Editing a minibinder against a DUF7079 domain-containing protein

Target, a DUF7079 domain-containing protein: MRQRVRQIPESPRKEHRVSSDITPKQRDDIRYVLSDAFVDNEVDYAYIARETQNYDRAEVERILYEEVAPVCYVNLMAVIPEIWMGFAREPLLEEIEASLALRRNSRWQAFRGRLFIRWIRFRGAYIWEEICKHYDAP

Starting minibinder: SRKEELIEMIAELVKHSKHAPDIKAMLEKLSEEDLEEFYKLLDKIFSSAETIEFEKKYADILYEEYKEYFQ

Co-folded model of the target and the binder:
């Protein structure tokens, strides 16, 4: 019986890995940091970039628009946005997981979700652009 | 009927699209509950619309997603 060590030390060689090998804890940390883009206040895009720069950028972008934005973008659409200082971590992560589960378990909700996500990518393209302005070259 | 009302309300939102007839045909296949949920989403999106050109573009996106939904 052979067991392969999946965990490769990721920190010694590369601050931003080319692989999409993001652990569940790292994904939660990325989700939480990205939620700062949706507060009704001045957004610190440099901070967001600094906290996400060590991960695969295509995966960070995917998490932003496909996982975080569907939960958080409604705050930017509200007449009177309720979140302007920051999202509470635990409720946010629970809501993201609930949102993802709904789309996995219903073809209708997956379809609606894809429409909403494409809308957000359309109207919110600036979010990823602002984050990317602050990324350093590898 | 409520279903017919919802279909016409959504059709009004996408009326400038060349795909409007195909979108309307799609709506006939949805339940009243799904149509209610769909109208709420589309109304929110189109309430933020700035131009007729945007409405046409998003109706194209809707049509493309509809094709994928049924594959």
């Amino acid at each position: 019986m052979r067991q392969r060590v999946r965990q490769i030390p990721e920190s010694p060689r590369k601050e931003h890995r080319v692989s999409s090998d993001i652990t569940p804890k790292q994904r939660d940390d990325i989700r939480y940091v990205l939620s700062d883009a949706f507060v009704d206040n001045e957004v610190d895009y440099a901070y967001i970039a600094r906290e996400t720069q060590n991960y695969d950028r295509a995966e960070v972008e995917r998490i932003l628009y496909e996982e975080v934005a569907p939960v958080c973008y409604v705050n930017l659409m509200a007449v009177i946005p309720e979140i302007w200082m920051g999202f509470a971590r635990e409720p946010l992560l629970e809501e993201i997981e609930a949102s993802l589960a709904l789309r996995r378990n219903s073809r209708w909700q997956a379809f609606r979700g894809r429409l909403f996500i494409r809308w957000i990518r359309f109207r919110g393209a600036y979010i990823w652009e602002e984050i990317c302005k602050h990324y350093d070259a590898p | 009927s409520r279903k017919e009302e919802l279909i016409e309300m959504i059709a009004e939102l996408v009326k400038h699209s060349k795909h409007a007839p195909d979108i309307k045909a799609m709506l006939e296949k949805l339940s009243e509950e799904d149509l209610e949920e769909f109208y709420k989403l589309l109304d929110k999106i189109f309430s933020s619309a700035e131009t007729i050109e945007f409405e046409k573009k998003y109706a194209d996106i809707l049509y493309e997603e509809y094709k994928e939904y049924f594959q």

All structures and binding outcomes here were predicted by computer, and none was measured.

Step 1. Leu30Phe changed a binder loop residue that rested against the target's Trp108. Predicted affinity decreased, and the starting design was kept. The complex could not be modelled reliably, so a poor fit of the larger, rigid ring was only a possible explanation.

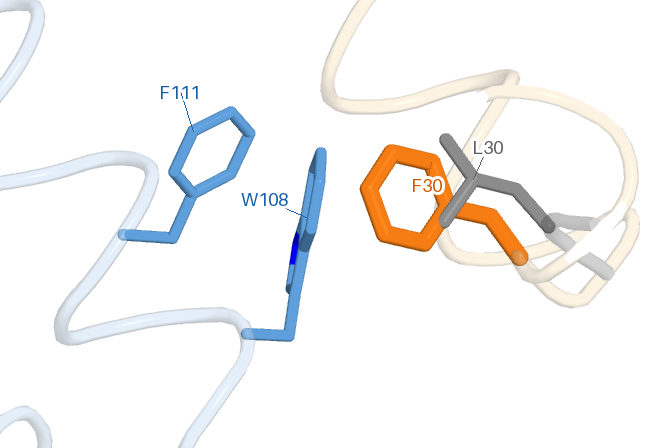
Leu30Phe beside target Trp108 and Phe111, with the old side chain gray, the new one orange and target residues blue. Each close-up shows one of several predicted models, with close polar atoms joined by dashes; the text follows the consensus of the predictions, so the two can differ.

Step 2. Leu41Ala shortened a side chain in binder helix 3 that touched the target's Arg112 and Phe116. The variant was predicted to bind more weakly and was dropped. Its placement was uncertain, but alanine probably gave up hydrophobic packing that leucine had supplied.

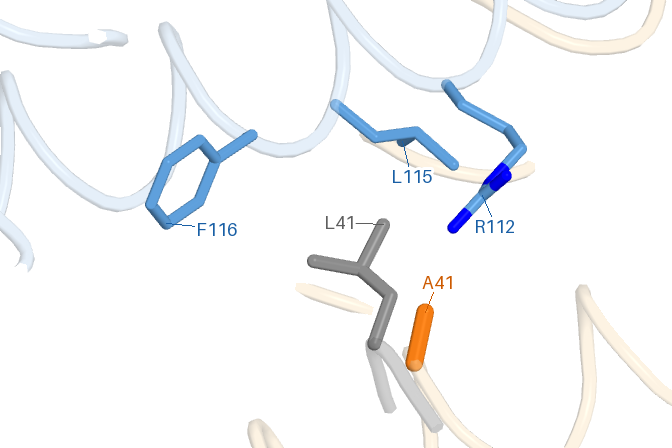
Leu41Ala with target Arg112, Leu115 and Phe116.

Step 3. Ile45Ala, one helical turn along, trimmed a residue lying against the target's Trp119. The edit was predicted to be deleterious, so isoleucine stayed. No dependable structure emerged; a lone methyl group presumably covered too little of the indole ring.

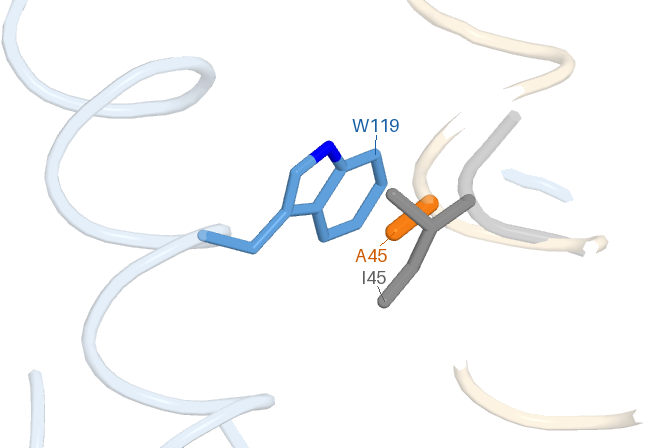
Ile45Ala with target Trp119.

Step 4. Lys44Phe replaced a helix 3 lysine that touched the target's Met77. Predicted affinity increased, making this the best design so far. Phe44 kept that contact and also reached the target's Trp119, two nonpolar partners that likely suited a hydrophobic side chain better than a charged one.

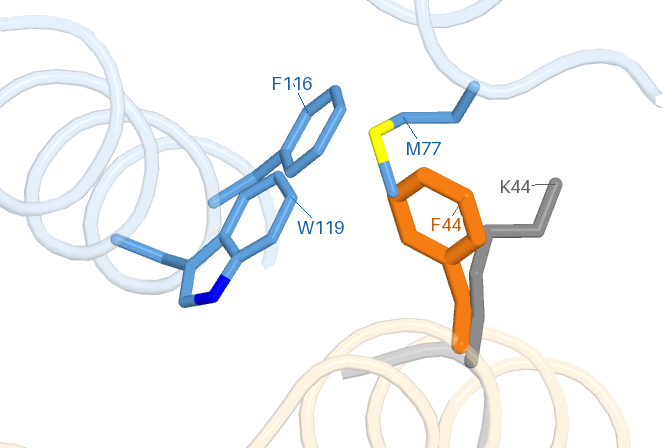
Lys44Phe with target Met77, Phe116 and Trp119.

Step 5. Glu37Ala/Ile61Val altered a helix 3 glutamate hydrogen-bonded to the target's Trp108 and Gln109, and a helix 4 isoleucine touching its Arg118. The pair was predicted to weaken binding and was set aside. Val61 still met Arg118, whereas Ala37 lost the hydrogen bonds and only grazed the target's Arg112. Those bonds were the likelier cost, although neither edit was tried alone.

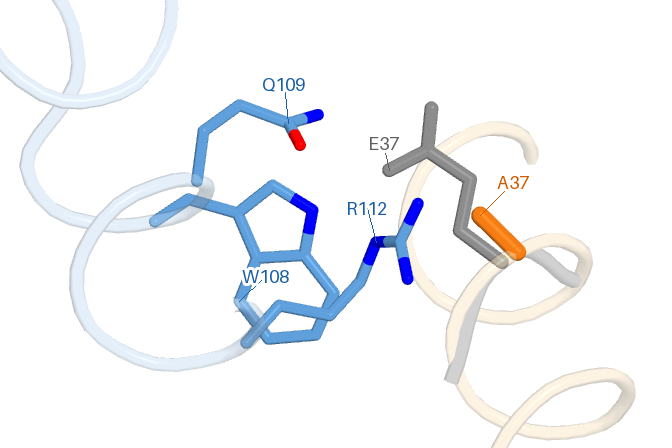
Glu37Ala with target Trp108, Gln109 and Arg112.

Step 6. Phe54Asp put an acid in place of a helix 4 ring that contacted the target's Trp119 and Phe122. The variant was predicted to bind more tightly and was carried forward. Asp54 only brushed the target's Phe122 and Arg123. However, binder Tyr58 gained contact with Phe122 and traded its hydrogen bond to the target's Leu115 backbone for one to Arg123. Removing the ring may have let Tyr58 settle better, and a negative charge may have suited the nearby arginine.

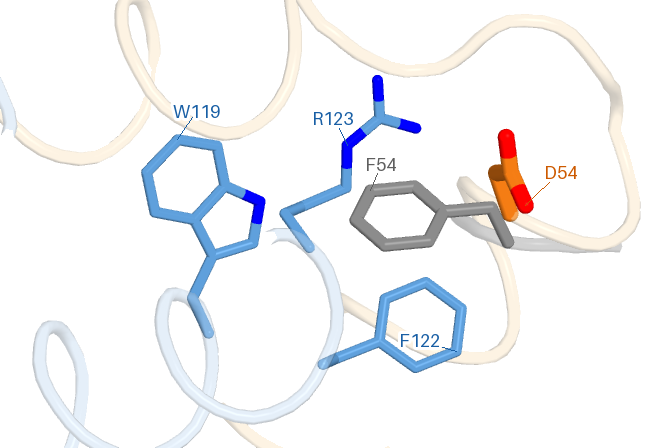
Phe54Asp with target Trp119, Phe122 and Arg123.

Step 7. Phe44Leu exchanged the helix 3 ring that by now touched the target's Val74, Met77, Phe116 and Trp119. The edit was predicted to be neutral, and phenylalanine stayed. Leu44 reached only Met77 and Phe116, suggesting that partial hydrophobic cover of this patch was enough.

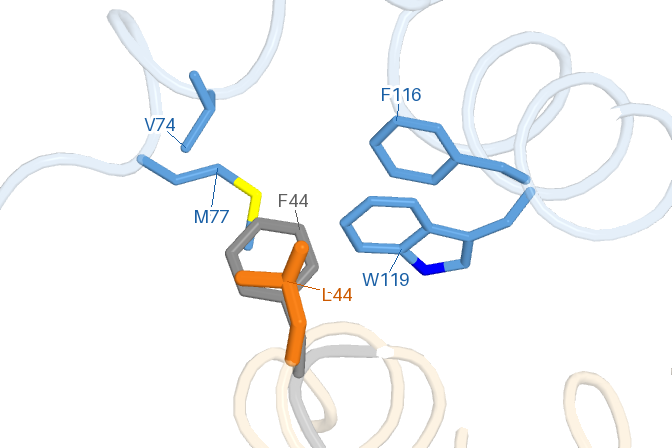
Phe44Leu with target Val74, Met77, Phe116 and Trp119.

Step 8. Tyr58Trp/Ile61Leu/Leu62Tyr changed helix 4. Tyr58 had touched the target's Trp119 and Phe122 and hydrogen-bonded to its Arg123, while Ile61 met its Arg118 and Leu62 its Leu115. Predicted affinity decreased sharply, and none of the edits was kept. Leu61 and Tyr62 held the same partners, and Trp58 retained the aromatic contacts but lost Arg123. The missing hydrogen bond, crowding by larger rings, or both could have been responsible.

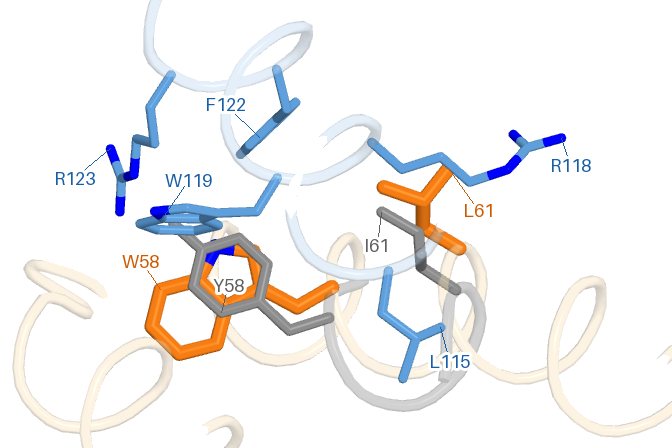
Tyr58Trp/Ile61Leu with target Arg118, Trp119, Phe122 and Arg123.

Step 9. Phe44Val/Ile61Asn/Glu65Phe replaced the ring on the target's Met77 patch, the isoleucine on its Arg118, and a helix 4 glutamate salt-bridged to its Arg114 and Arg118. The combination was predicted to be deleterious and was discarded. Val44 still touched the target's Met77 and Trp119, Asn61 made no lasting contact, and Phe65 lay against the target's Phe111, Leu115 and both arginines. The new packing may not have repaid the lost salt bridges, though any of the edits could have contributed.

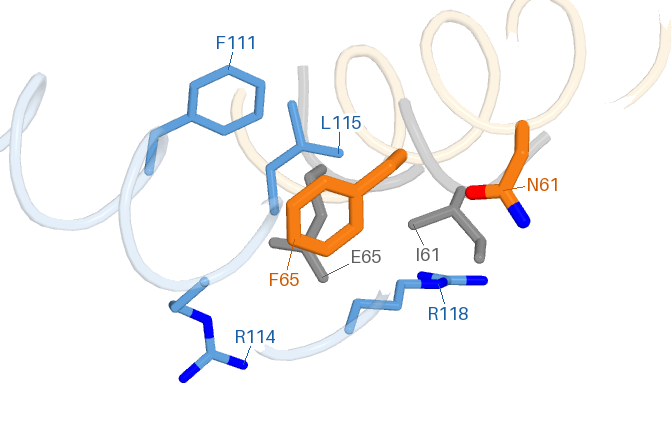
Ile61Asn/Glu65Phe with target Phe111, Arg114, Leu115 and Arg118.

Step 10. Asp54Trp/Tyr58Leu/Glu65Met removed, from helix 4, the aspartate near the target's Arg123, the tyrosine bonded to that arginine, and the glutamate paired with target Arg114 and Arg118. This variant was predicted to bind far more weakly and went no further. Trp54 met the target's Phe122 and Met65 its Arg114 and Leu115, but Leu58 had no stable partner. Losing the tyrosine's contacts along with the salt bridges plausibly explained the size of the drop.

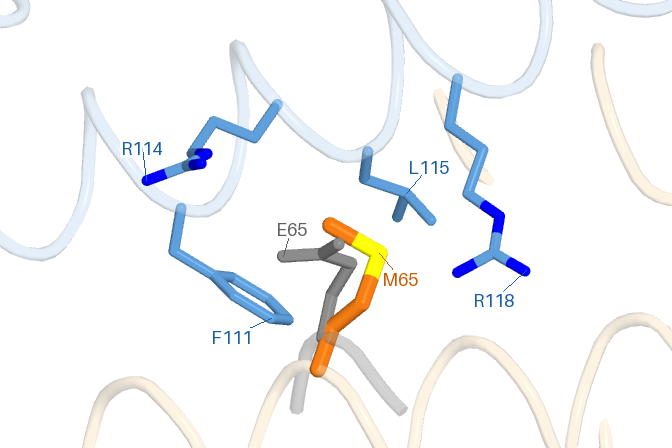
Glu65Met with target Phe111, Arg114, Leu115 and Arg118.

Step 11. Glu50Asp shortened a binder loop residue that had no consistent contact with the target. Predicted affinity was essentially unchanged, so glutamate remained. Asp50 only skimmed the target's Arg123, and keeping the same charge at the edge of the interface probably altered little.

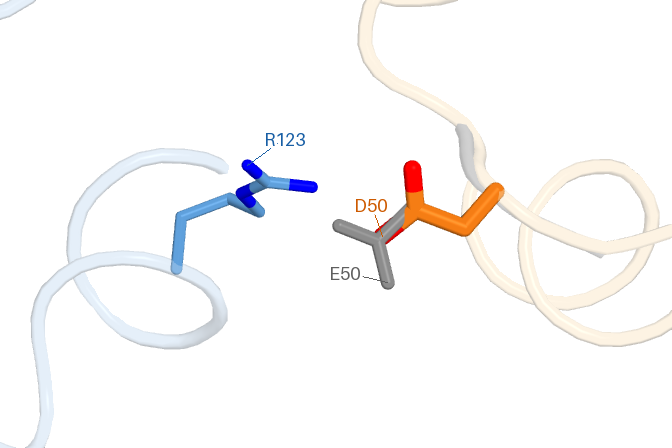
Glu50Asp with target Arg123.

Step 12. Leu62Phe enlarged the helix 4 residue resting on the target's Leu115. Predicted affinity decreased, and leucine was retained. Phe62 touched the target's Phe111 instead, while binder Phe44 lost contact with target Phe116. The ring may have disturbed how the two binder helices sat on the target.

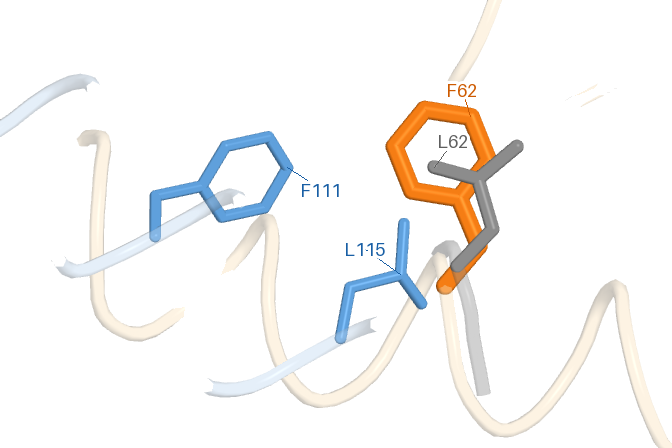
Leu62Phe with target Phe111 and Leu115.

Step 13. Phe44Ile returned to the helix 3 position facing the target's Val74, Met77, Phe116 and Trp119. The predicted effect was neutral, leaving the best design so far in place. Ile44 kept Met77 and Trp119, again implying that an aromatic ring was optional here. Binder Tyr58 also lost its hydrogen bond to target Arg123, so that bond alone seemed unlikely to explain the large drops in steps 8 and 10.

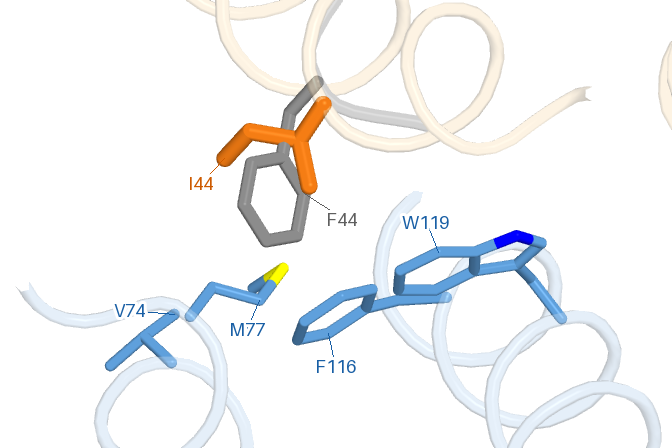
Phe44Ile with target Val74, Met77, Phe116 and Trp119.

Step 14. Asp34Gln/Ile45Met changed helix 3 residues touching the target's Trp108 and Trp119, respectively. The variant was predicted to bind more tightly, and both edits were kept. Each new residue held the same tryptophan, and Met45 also reached the target's Leu115. Methionine's flexible length may have helped, as may an uncharged amide beside Trp108, but their effects could not be separated.

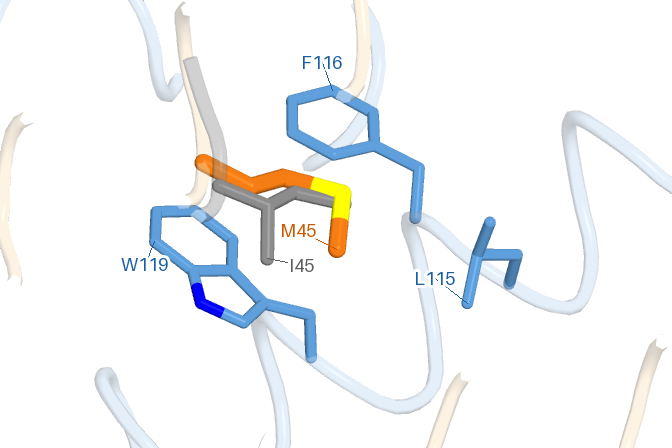
Ile45Met with target Leu115, Phe116 and Trp119.

Step 15. Glu37Asp/Tyr66Leu/Tyr69Arg spanned helices 3 and 4. Glu37 had hydrogen-bonded to the target's Trp108 and Gln109 and touched its Arg112. Both tyrosines had met target Phe111, and Tyr69 also contacted target Trp108 and Arg107, with a backbone hydrogen bond to the latter. Predicted affinity increased, and this became the best design so far. Asp37 kept the glutamate's contacts and added a salt bridge to Arg112, while Leu66 and Arg69 touched only Phe111. Binder Ile61 gained the target's Trp119 and Phe122, though Met45 and Leu62 left its Leu115. The salt bridge was a plausible contributor, but no edit was tested separately.

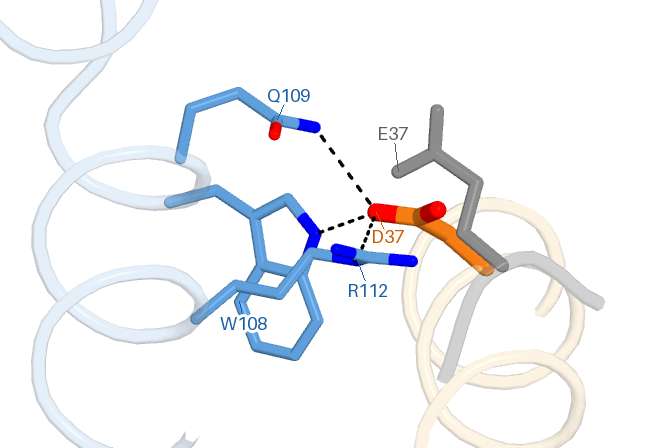
Glu37Asp with target Trp108, Gln109 and Arg112.

Step 16. Glu68Val replaced a helix 4 acid in glancing contact with the target's Arg118. The edit was predicted to be neutral and was not adopted. Val68 found no regular partner, suggesting that this position contributed little.

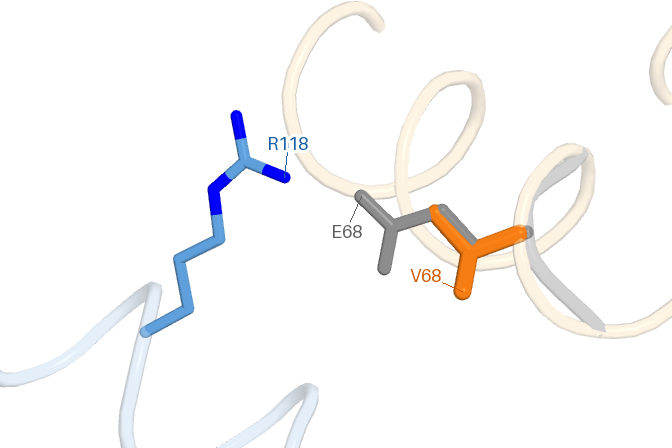
Glu68Val with target Arg118.

Step 17. Leu30Arg placed a long, charged side chain at the binder loop position against the target's Trp108. The variant was predicted to bind more weakly, so leucine stayed. Arg30 still touched Trp108, and the contacts did not explain the decline. Together with step 1, it hinted that leucine's compact, nonpolar shape suited this spot.

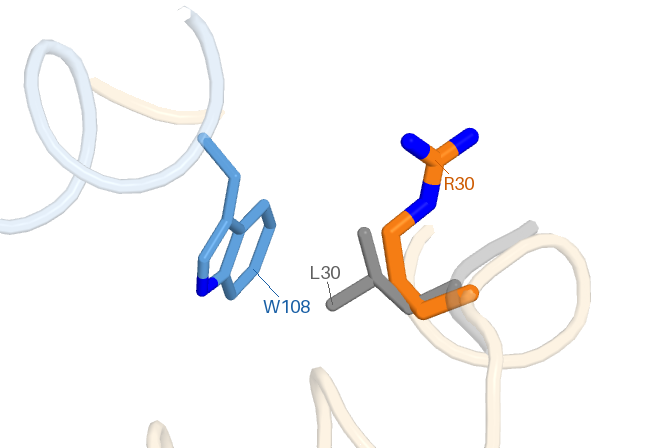
Leu30Arg with target Trp108.

The best design overall carried Asp34Gln/Glu37Asp/Lys44Phe/Ile45Met/Phe54Asp/Tyr66Leu/Tyr69Arg. Its interface was modelled with confidence, and it was predicted to bind far more tightly than the starting design.

Final sequence: SRKEELIEMIAELVKHSKHAPDIKAMLEKLSEEQLEDFYKLLDFMFSSAETIEDEKKYADILYEELKERFQ

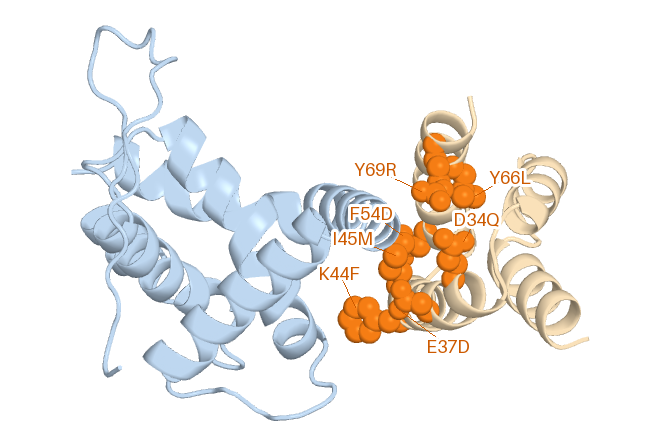
The final complex, with the target pale blue, the binder pale orange and side chains that differ from the start as orange spheres.

For this target, the predictions favored a binder that laid hydrophobic side chains from helices 3 and 4 along an aromatic-rich helical surface. Binder Phe38 covered target Trp108, Phe111 and Leu115, binder Leu41 met target Phe116, and binder Met45 met target Trp119. Position 44 favored a sizeable hydrophobic residue near target Met77, with phenylalanine, leucine and isoleucine about equal. Binder Tyr58 and Ile61 lay against target Trp119 and Phe122, and loop residue Leu30 against target Trp108.

The predictions also favored acids facing the target's arginines: Asp37 by Arg112, Glu65 by Arg114 and Arg118, and aspartate over phenylalanine at 54, near Arg123. They disfavored alanine at binder positions 41 or 45, phenylalanine or arginine at 30, and an aromatic ring at 62. Replacing Tyr58, Ile61 or Glu65, or removing the acid at 37, also accompanied weaker predicted binding, although those edits were tried only in combinations.